# Reading an interface one replacement at a time: a minibinder for Cas2

The target is the CRISPR-associated endoribonuclease Cas2 from Actinomycetes, possibly one domain of it: MYTILVYDTATERNAAVLRTCRKYLRHQQRSVFEGELSTAQMHRLRTELEQRIDRAYDHILVYTFPPGTDPRRQSWGRPDDQPHDIL

The starting design is a minibinder of 94 residues: MKKRKLTKKDKERFLNIMAPLIELAAEYEMKGKPYAKPIIAVAFDILARRTNLSEEKLKALREKVESVDFKDKEAFRKAAKEALKELEEELKKQ

Structure prediction before any mutation:
Amino acid sequence: MYTILVYDTATERNAAVLRTCRKYLRHQQRSVFEGELSTAQMHRLRTELEQRIDRAYDHILVYTFPPGTDPRRQSWGRPDDQPHDIL
Amino acid sequence: MKKRKLTKKDKERFLNIMAPLIELAAEYEMKGKPYAKPIIAVAFDILARRTNLSEEKLKALREKVESVDFKDKEAFRKAAKEALKELEEELKKQ
């Protein structure tokens, strides 16, 4: 399933997050990754990222592209409920 | 609905996310992959969720980007640049 991942993490964690995402996805630019993921790969990526981020501060948006439908969004880490956050 | 103020850093972060997404859409259109429009939808979903831009303004910006032949890379880059410039100006009004 085609996937886009965008992250907004603290500077000290950026390198670890980038390295983790590169195991599964292609780095587009800056904090944007994209590629094809299976359900198992998606679960594994999420588990690894959750071990490296601060769930109170770091925010990750994941968009998946099911055939014949609009993109679906998930938020990993900090919940998507603050109006001041980019993500 | 509550008006939201964006700092200069917030605006820079938006541009740092929007520009790569627009470039990615153009790349996939050039490759003949059907992701260009869905990726643009992602960019505007982020804008709709993270800014106080009106639905009308967001639609106008999106139509401006999508009205260009994505295979004409130079025309698409120009339209994207103009849309990002308009976005920056609209965010200053917030």

The site lies mostly on the target's strands. Target residues Y2, I4, V6, V32, Y63 and F65 form a largely hydrophobic surface, bordered by charged residues such as D8, E34, E36 and R73 and by the C-terminal tail. The binder covers it with two helices, the first presenting I17, L21, L24 and Y28, the second Y35, I39, V42, D45 and R49.

All structures and binding effects here are predicted by computation, and none is measured. Each candidate is built from the running best and compared with it.

## 1. P38G

Binder P38, in the second helix, rests against target F65. Replacing it with glycine is expected to help, and the candidate becomes the running best. G38 only grazes target F65 and P71, so added contact is an unlikely explanation. Removing the proline ring may relieve crowding or let the helix settle differently.

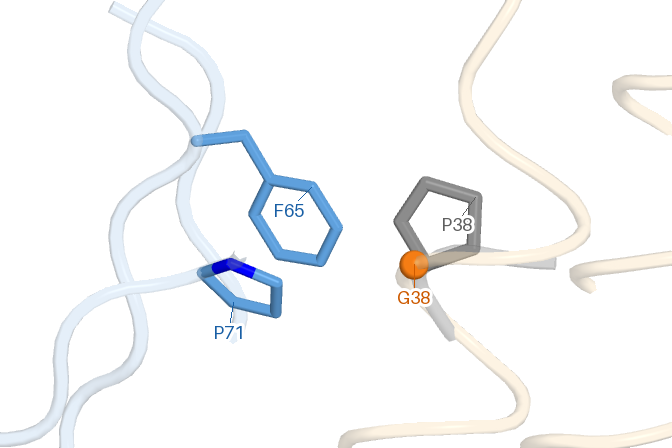
P38G beside target F65 and P71, with the old side chain in gray, the new residue in orange and target residues in blue. Only one of the repeated predictions is pictured each time, with dashes for its possible hydrogen bonds; the text goes by what most predictions agree on, which may be fewer bonds.

## 2. P20A

The binder's first helix also holds a proline, P20, which touches target Q29. With alanine there, the design is more likely to bind, by the model, and the replacement is kept. A20 still touches target Q29. The benefit may lie in the backbone, since alanine can donate the helical hydrogen bond that proline cannot.

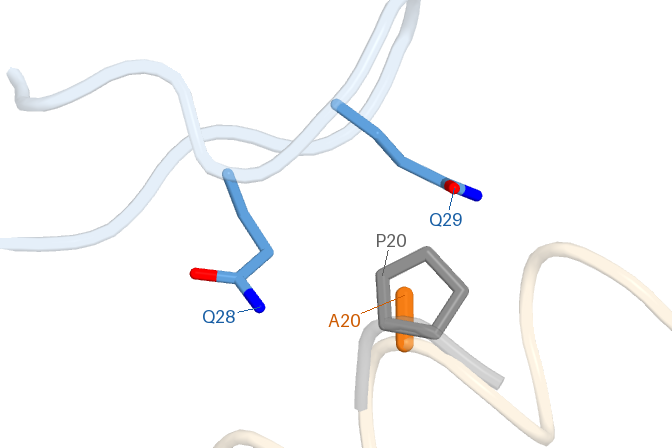
P20A near target Q28 and Q29.

## 3. D10E

Binder D10, in the first helix, has no lasting contact with the target. Glutamate keeps its charge and adds one carbon. This is expected to reduce affinity, so D10 stays. E10 finds no steady partner either, and the contacts do not explain the result.

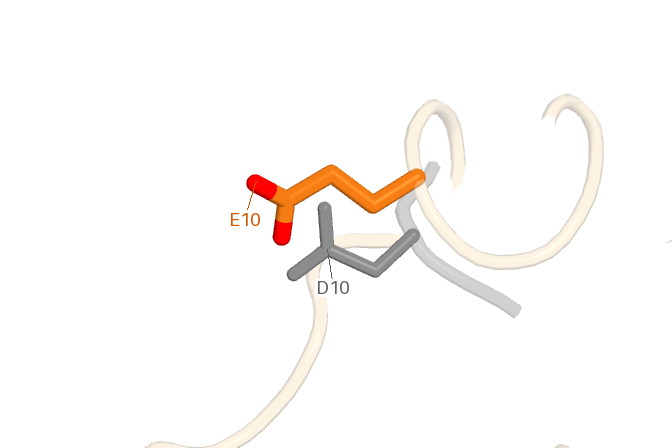
D10E, with no target residue near enough to draw.

## 4. A20V/G38I

Two small binder residues become branched ones: A20, which touches target Q29, and G38, which brushes target F65 and P71. The pair is expected to hurt greatly and is dropped. The model cannot place this candidate reliably on the target. Either side chain could crowd the interface, but their effects cannot be separated.

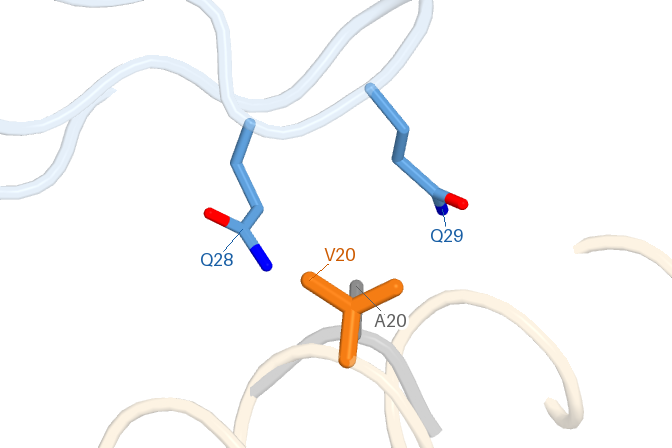
A20V laid onto the earlier design's pose, near target Q28 and Q29.

## 5. D45Y

In the second helix, binder D45 lies against target Y63, hydrogen-bonds to it and forms a salt bridge with target R73. Tyrosine here makes the design far less likely to bind, by the model, and is not kept. No dependable bound arrangement emerges. A bulky neutral ring probably cannot stand in for a short carboxylate that serves two polar partners.

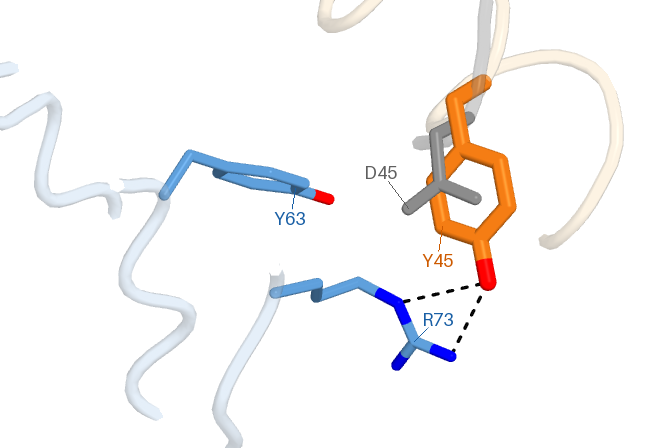
D45Y with target Y63 and R73.

## 6. R4V/Y35K

Binder R4, in a loop, makes only glancing contact with target I86. Binder Y35, in the second helix, sits against target Y2 and hydrogen-bonds to target E36. Replacing both is expected to reduce affinity sharply, and the running best stands. The binder's position becomes uncertain. Losing Y35 is the likelier cause, given its closer contacts, though this pair cannot establish that.

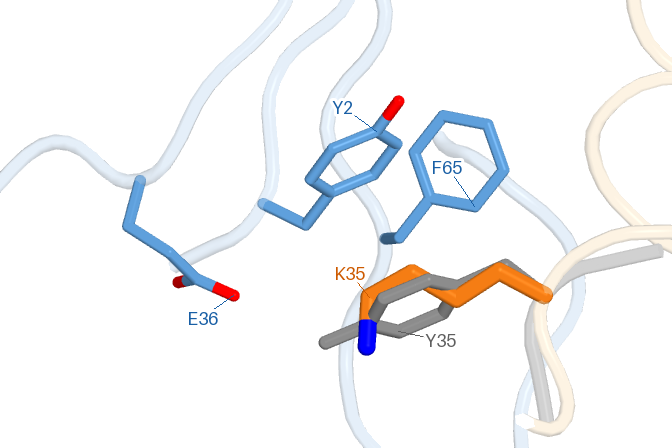
Y35K among target Y2, E36 and F65.

## 7. R13A/D45V

This candidate replaces two charged binder residues: R13 in the first helix, salt-bridged to target D8, and D45, the partner of target Y63 and R73. By the model, it is much less likely to bind, and neither replacement is carried forward. There is no trustworthy complex to inspect. Giving up a salt bridge on each helix plausibly removes interactions that orient the binder.

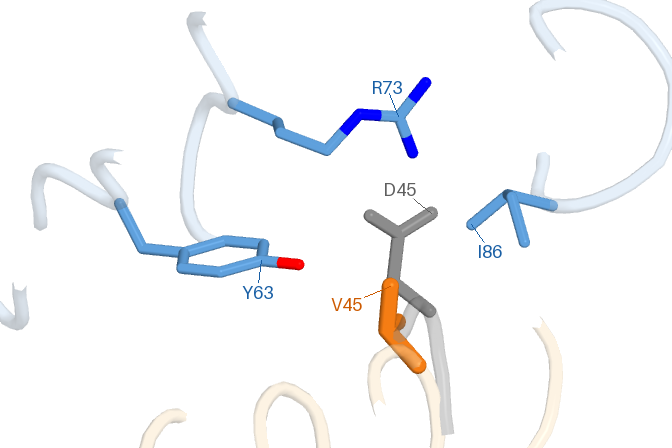
D45V near target Y63, R73 and I86.

## 8. G38Y

Binder G38, in light contact with target F65 and P71, becomes tyrosine. The replacement is expected to hurt badly, so glycine remains. The model finds no convincing way to seat the binder. Although aromatic rings often pair well, there seems to be too little room beside target F65, which also fits the results with proline and isoleucine.

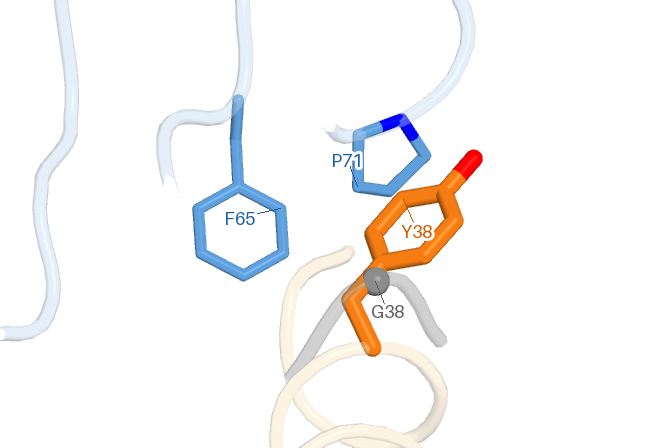
G38Y beside target F65 and P71.

## 9. Y35E

Here binder Y35 changes alone, trading the ring that meets target Y2 and the hydroxyl that bonds to target E36 for a carboxylate. A large reduction in affinity is expected, and the candidate is set aside. E35 touches target Y2 and F65, and binder Y28 gains a hydrogen bond to target Y2, but the bond to target E36 is gone. Lost aromatic contact and a negative charge near that glutamate may both contribute.

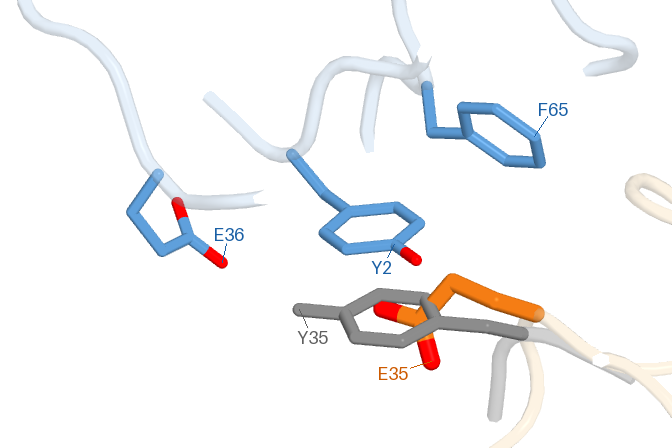
Y35E with target Y2, E36 and F65.

## 10. Y35R/V42M

Both replacements fall in the binder's second helix, where Y35 engages target Y2 and E36, and V42 nestles among target Y63, F65 and P71. Together they are expected to hurt severely and are discarded. The bound arrangement is unresolved. Arginine could in principle pair with target E36, but it may be a poor substitute for the ring, or methionine may overfill the valine's space.

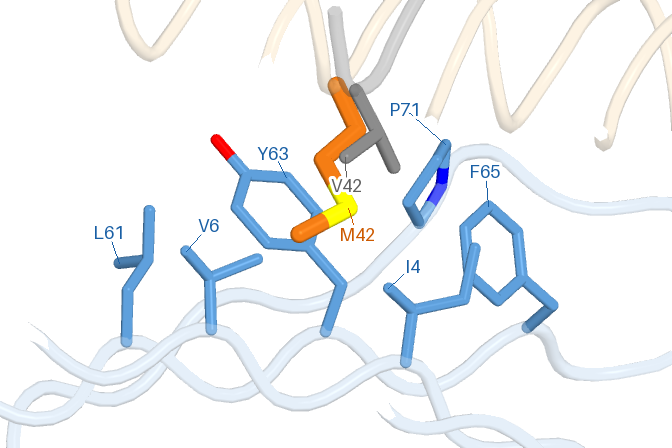
V42M and its target surroundings, including Y63, F65 and P71.

## 11. I17Y

Binder I17, in the first helix, leans on target V32. With tyrosine in its place, the design is less likely to bind, by the model, so isoleucine stays. Yet Y17 touches target V6 and V32 and hydrogen-bonds to the backbone of target Y7, while binder N16 gains contact with target R30. More contacts need not mean a better design. Fitting a large, partly polar ring here may cost more than it returns.

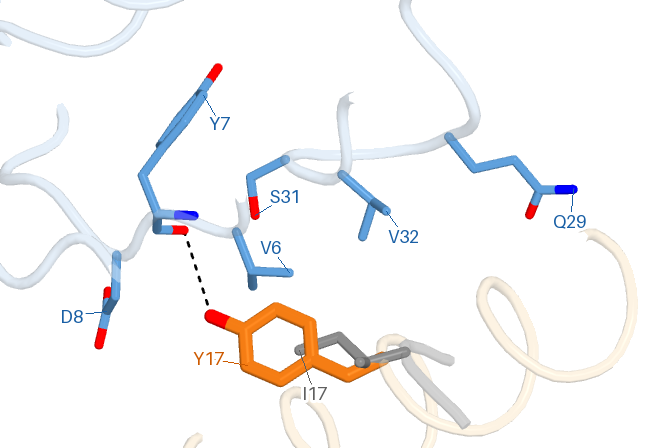
I17Y with nearby target residues including V6, Y7 and V32.

## 12. L24A

Binder L24 reaches from the first helix to target Q28 and E34. Shortening it to alanine is expected to reduce affinity greatly, and leucine is retained. A24 scarcely reaches target Q28, and binder R50 loses contact with target H59. Leucine probably fills space that alanine leaves empty, since even polar neighbours offer carbon atoms to rest against.

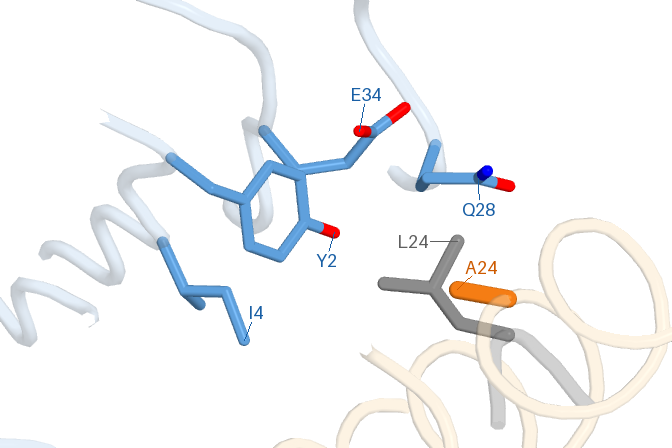
L24A with target Y2, I4, Q28 and E34.

## 13. F14L/Y28K

In the binder's first helix, F14 has no steady target partner, while Y28 touches target Y2 and E34 and hydrogen-bonds to the latter. The two replacements are expected to enhance affinity, and both join the running best.

L14 likewise makes no lasting contact. K28 keeps touching target Y2 and forms a salt bridge with target E34, although it lies near the positive target R26. Binder N16 and Y35 gain contacts with target R30 and F65, respectively. Binder K31 is no longer close to target R26, and binder R50 loses contact with target H59. The new salt bridge is a plausible source of the gain, but neither replacement is tested alone.

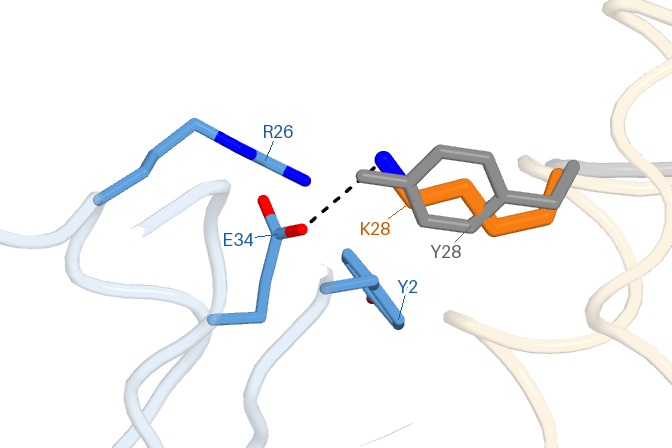
Y28K among target Y2, R26 and E34.

## 14. E23F/R50A

Binder E23, in the first helix, skims target Q28. Binder R50, in the second, forms a salt bridge with target D8 in the running best. Replacing both makes the design more likely to bind, by the model, and the pair is carried forward.

F23 has no steady target contact, while A50 rests on target I86. Binder R4 gains a salt bridge with target D85, binder R13 reaches target I86 and binder R49 reaches target L61, though binder L24 loses contact with target I4. A smaller residue at position 50 may let the target's tail fit more closely, but a contribution from F23 cannot be excluded.

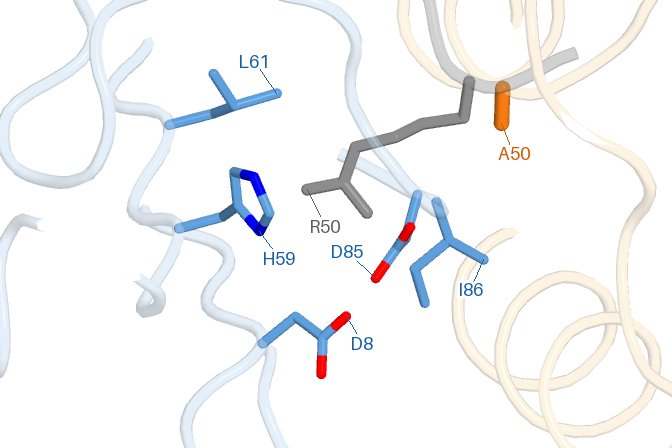
R50A with target D8, H59, L61, D85 and I86.

## 15. R4L/R13P

Binder R4 now pairs with target D85, and binder R13 touches target I86 while salt-bridging to target D8. Leucine and proline at these positions are expected to hurt, so both arginines stay. Neither new residue holds a target contact, and the binder shifts. Binder I46 gains target V6, but binder R49 loses target L61 and L87, and binder A50 loses target I86. The missing salt bridges, a proline in the first helix, or both could be responsible.

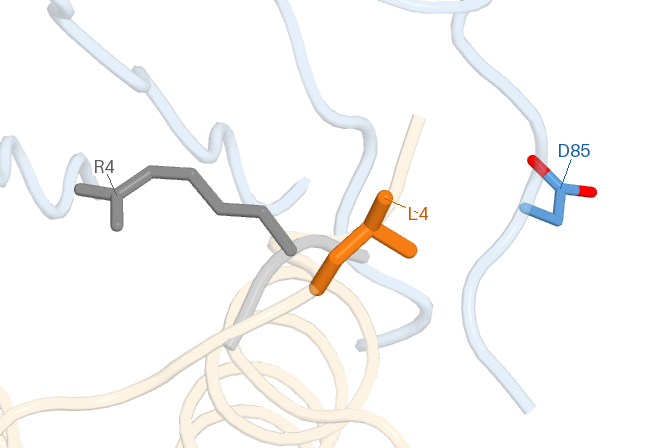
R4L near target D85.

## 16. R4H/I17A

This candidate alters binder R4, the partner of target D85, and binder I17, which now lies on target V6 and V32. It is expected to reduce affinity and is not adopted. H4 has no steady partner, and A17 only brushes target V32. Binder R13 also loses target I86, and binder R49 loses target L61 and L87. A lost charge pair and thinner hydrophobic cover may share the cost.

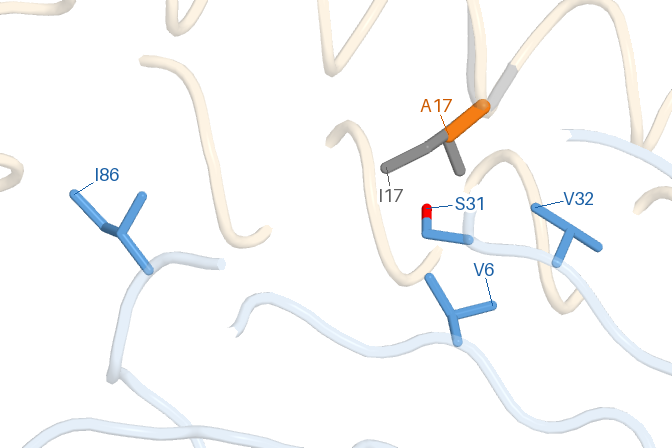
I17A with target V6, S31, V32 and I86.

## 17. I39S

From the second helix, binder I39 fits against target Y2, I4 and F65. Serine leaves the design far less likely to bind, by the model, and the running best is unchanged. S39 makes only faint contact with target I4. Binder R13, I17 and L21 also lose target I86, V32 and I4, respectively. A small polar side chain probably leaves this hydrophobic patch unfilled and loosens the surrounding fit.

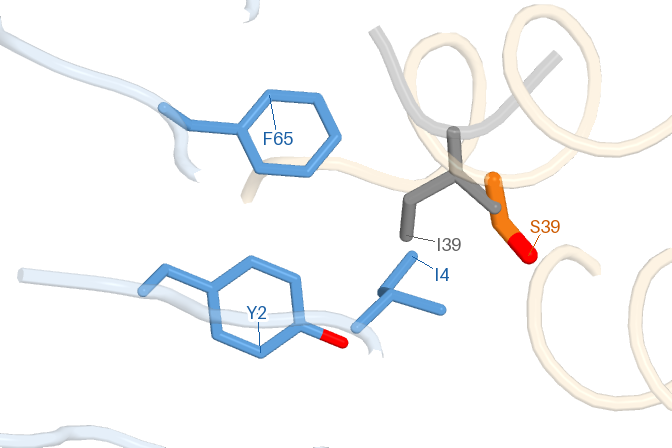
I39S facing target Y2, I4 and F65.

## 18. I39A/D45L

Binder I39, on target Y2, I4 and F65, becomes alanine, while binder D45, bonded to target Y63 and R73, becomes leucine. The combination is expected to hurt greatly and is dropped. A39 just grazes target I4 and F65, as L45 does target Y63 and P71. The links from binder R4 to target D85 and from binder Y35 to target E36 also disappear. Hydrophobic character alone seems insufficient when one position loses bulk and the other loses charge, though their shares are unknown.

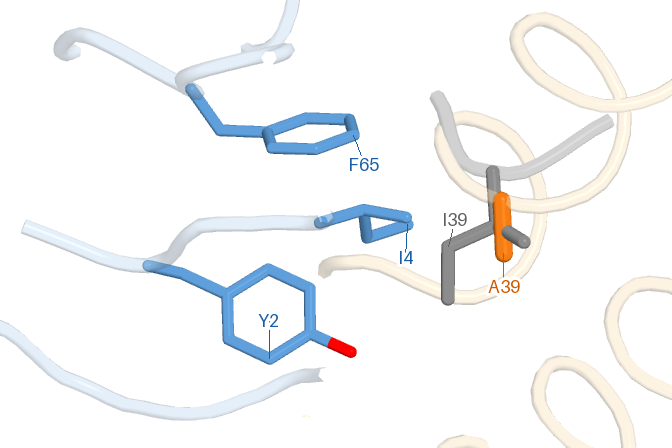
I39A facing target Y2, I4 and F65.

## The resulting design

The overall best is candidate 14, which carries F14L/P20A/E23F/Y28K/P38G/R50A. By the model, it is far more likely to bind than the starting design, and its interface is predicted with confidence.

Its sequence is: MKKRKLTKKDKERLLNIMAALIFLAAEKEMKGKPYAKGIIAVAFDILARATNLSEEKLKALREKVESVDFKDKEAFRKAAKEALKELEEELKKQ

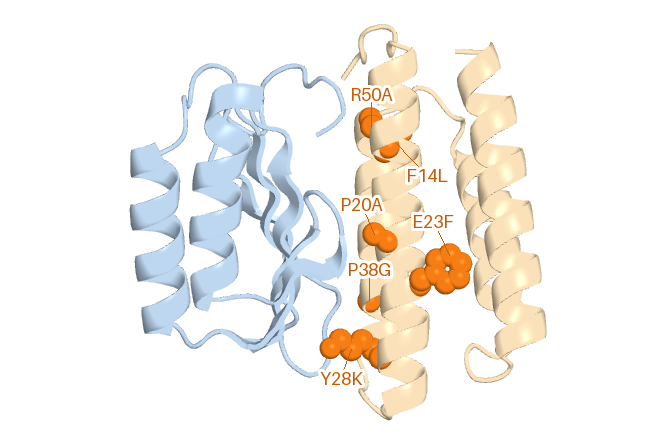
The whole final complex, with the target in pale blue, the binder in pale orange and side chains that differ from the start as orange spheres.

## What this target wants from a binder

The predictions favor medium-sized hydrophobic side chains over the target's strands. The clearest cases are binder I39, on target Y2, I4 and F65, and binder L24, on target Q28 and E34. Binder I17 suits target V6 and V32 better than tyrosine does. Binder L21, V42 and I46 complete this surface, although none is varied alone.

Around it, the predictions favor specific polar partners: a tyrosine at binder position 35 for target Y2 and E36, and a short acidic residue at binder position 45 for target Y63 and R73. Positive residues at binder positions 4, 13 and 28 pair with target D85, D8 and E34, respectively, with support only from combined replacements. Binder R49, never varied, adds a salt bridge to target D80.

Elsewhere on the binder, small residues are favored: alanine at 20, glycine at 38 and, tested only alongside E23F, alanine at 50. The predictions argue against proline at the helical positions examined, bulk at 38, shrinking L24 or I39, and giving up the ring at 35 or the carboxylate at 45.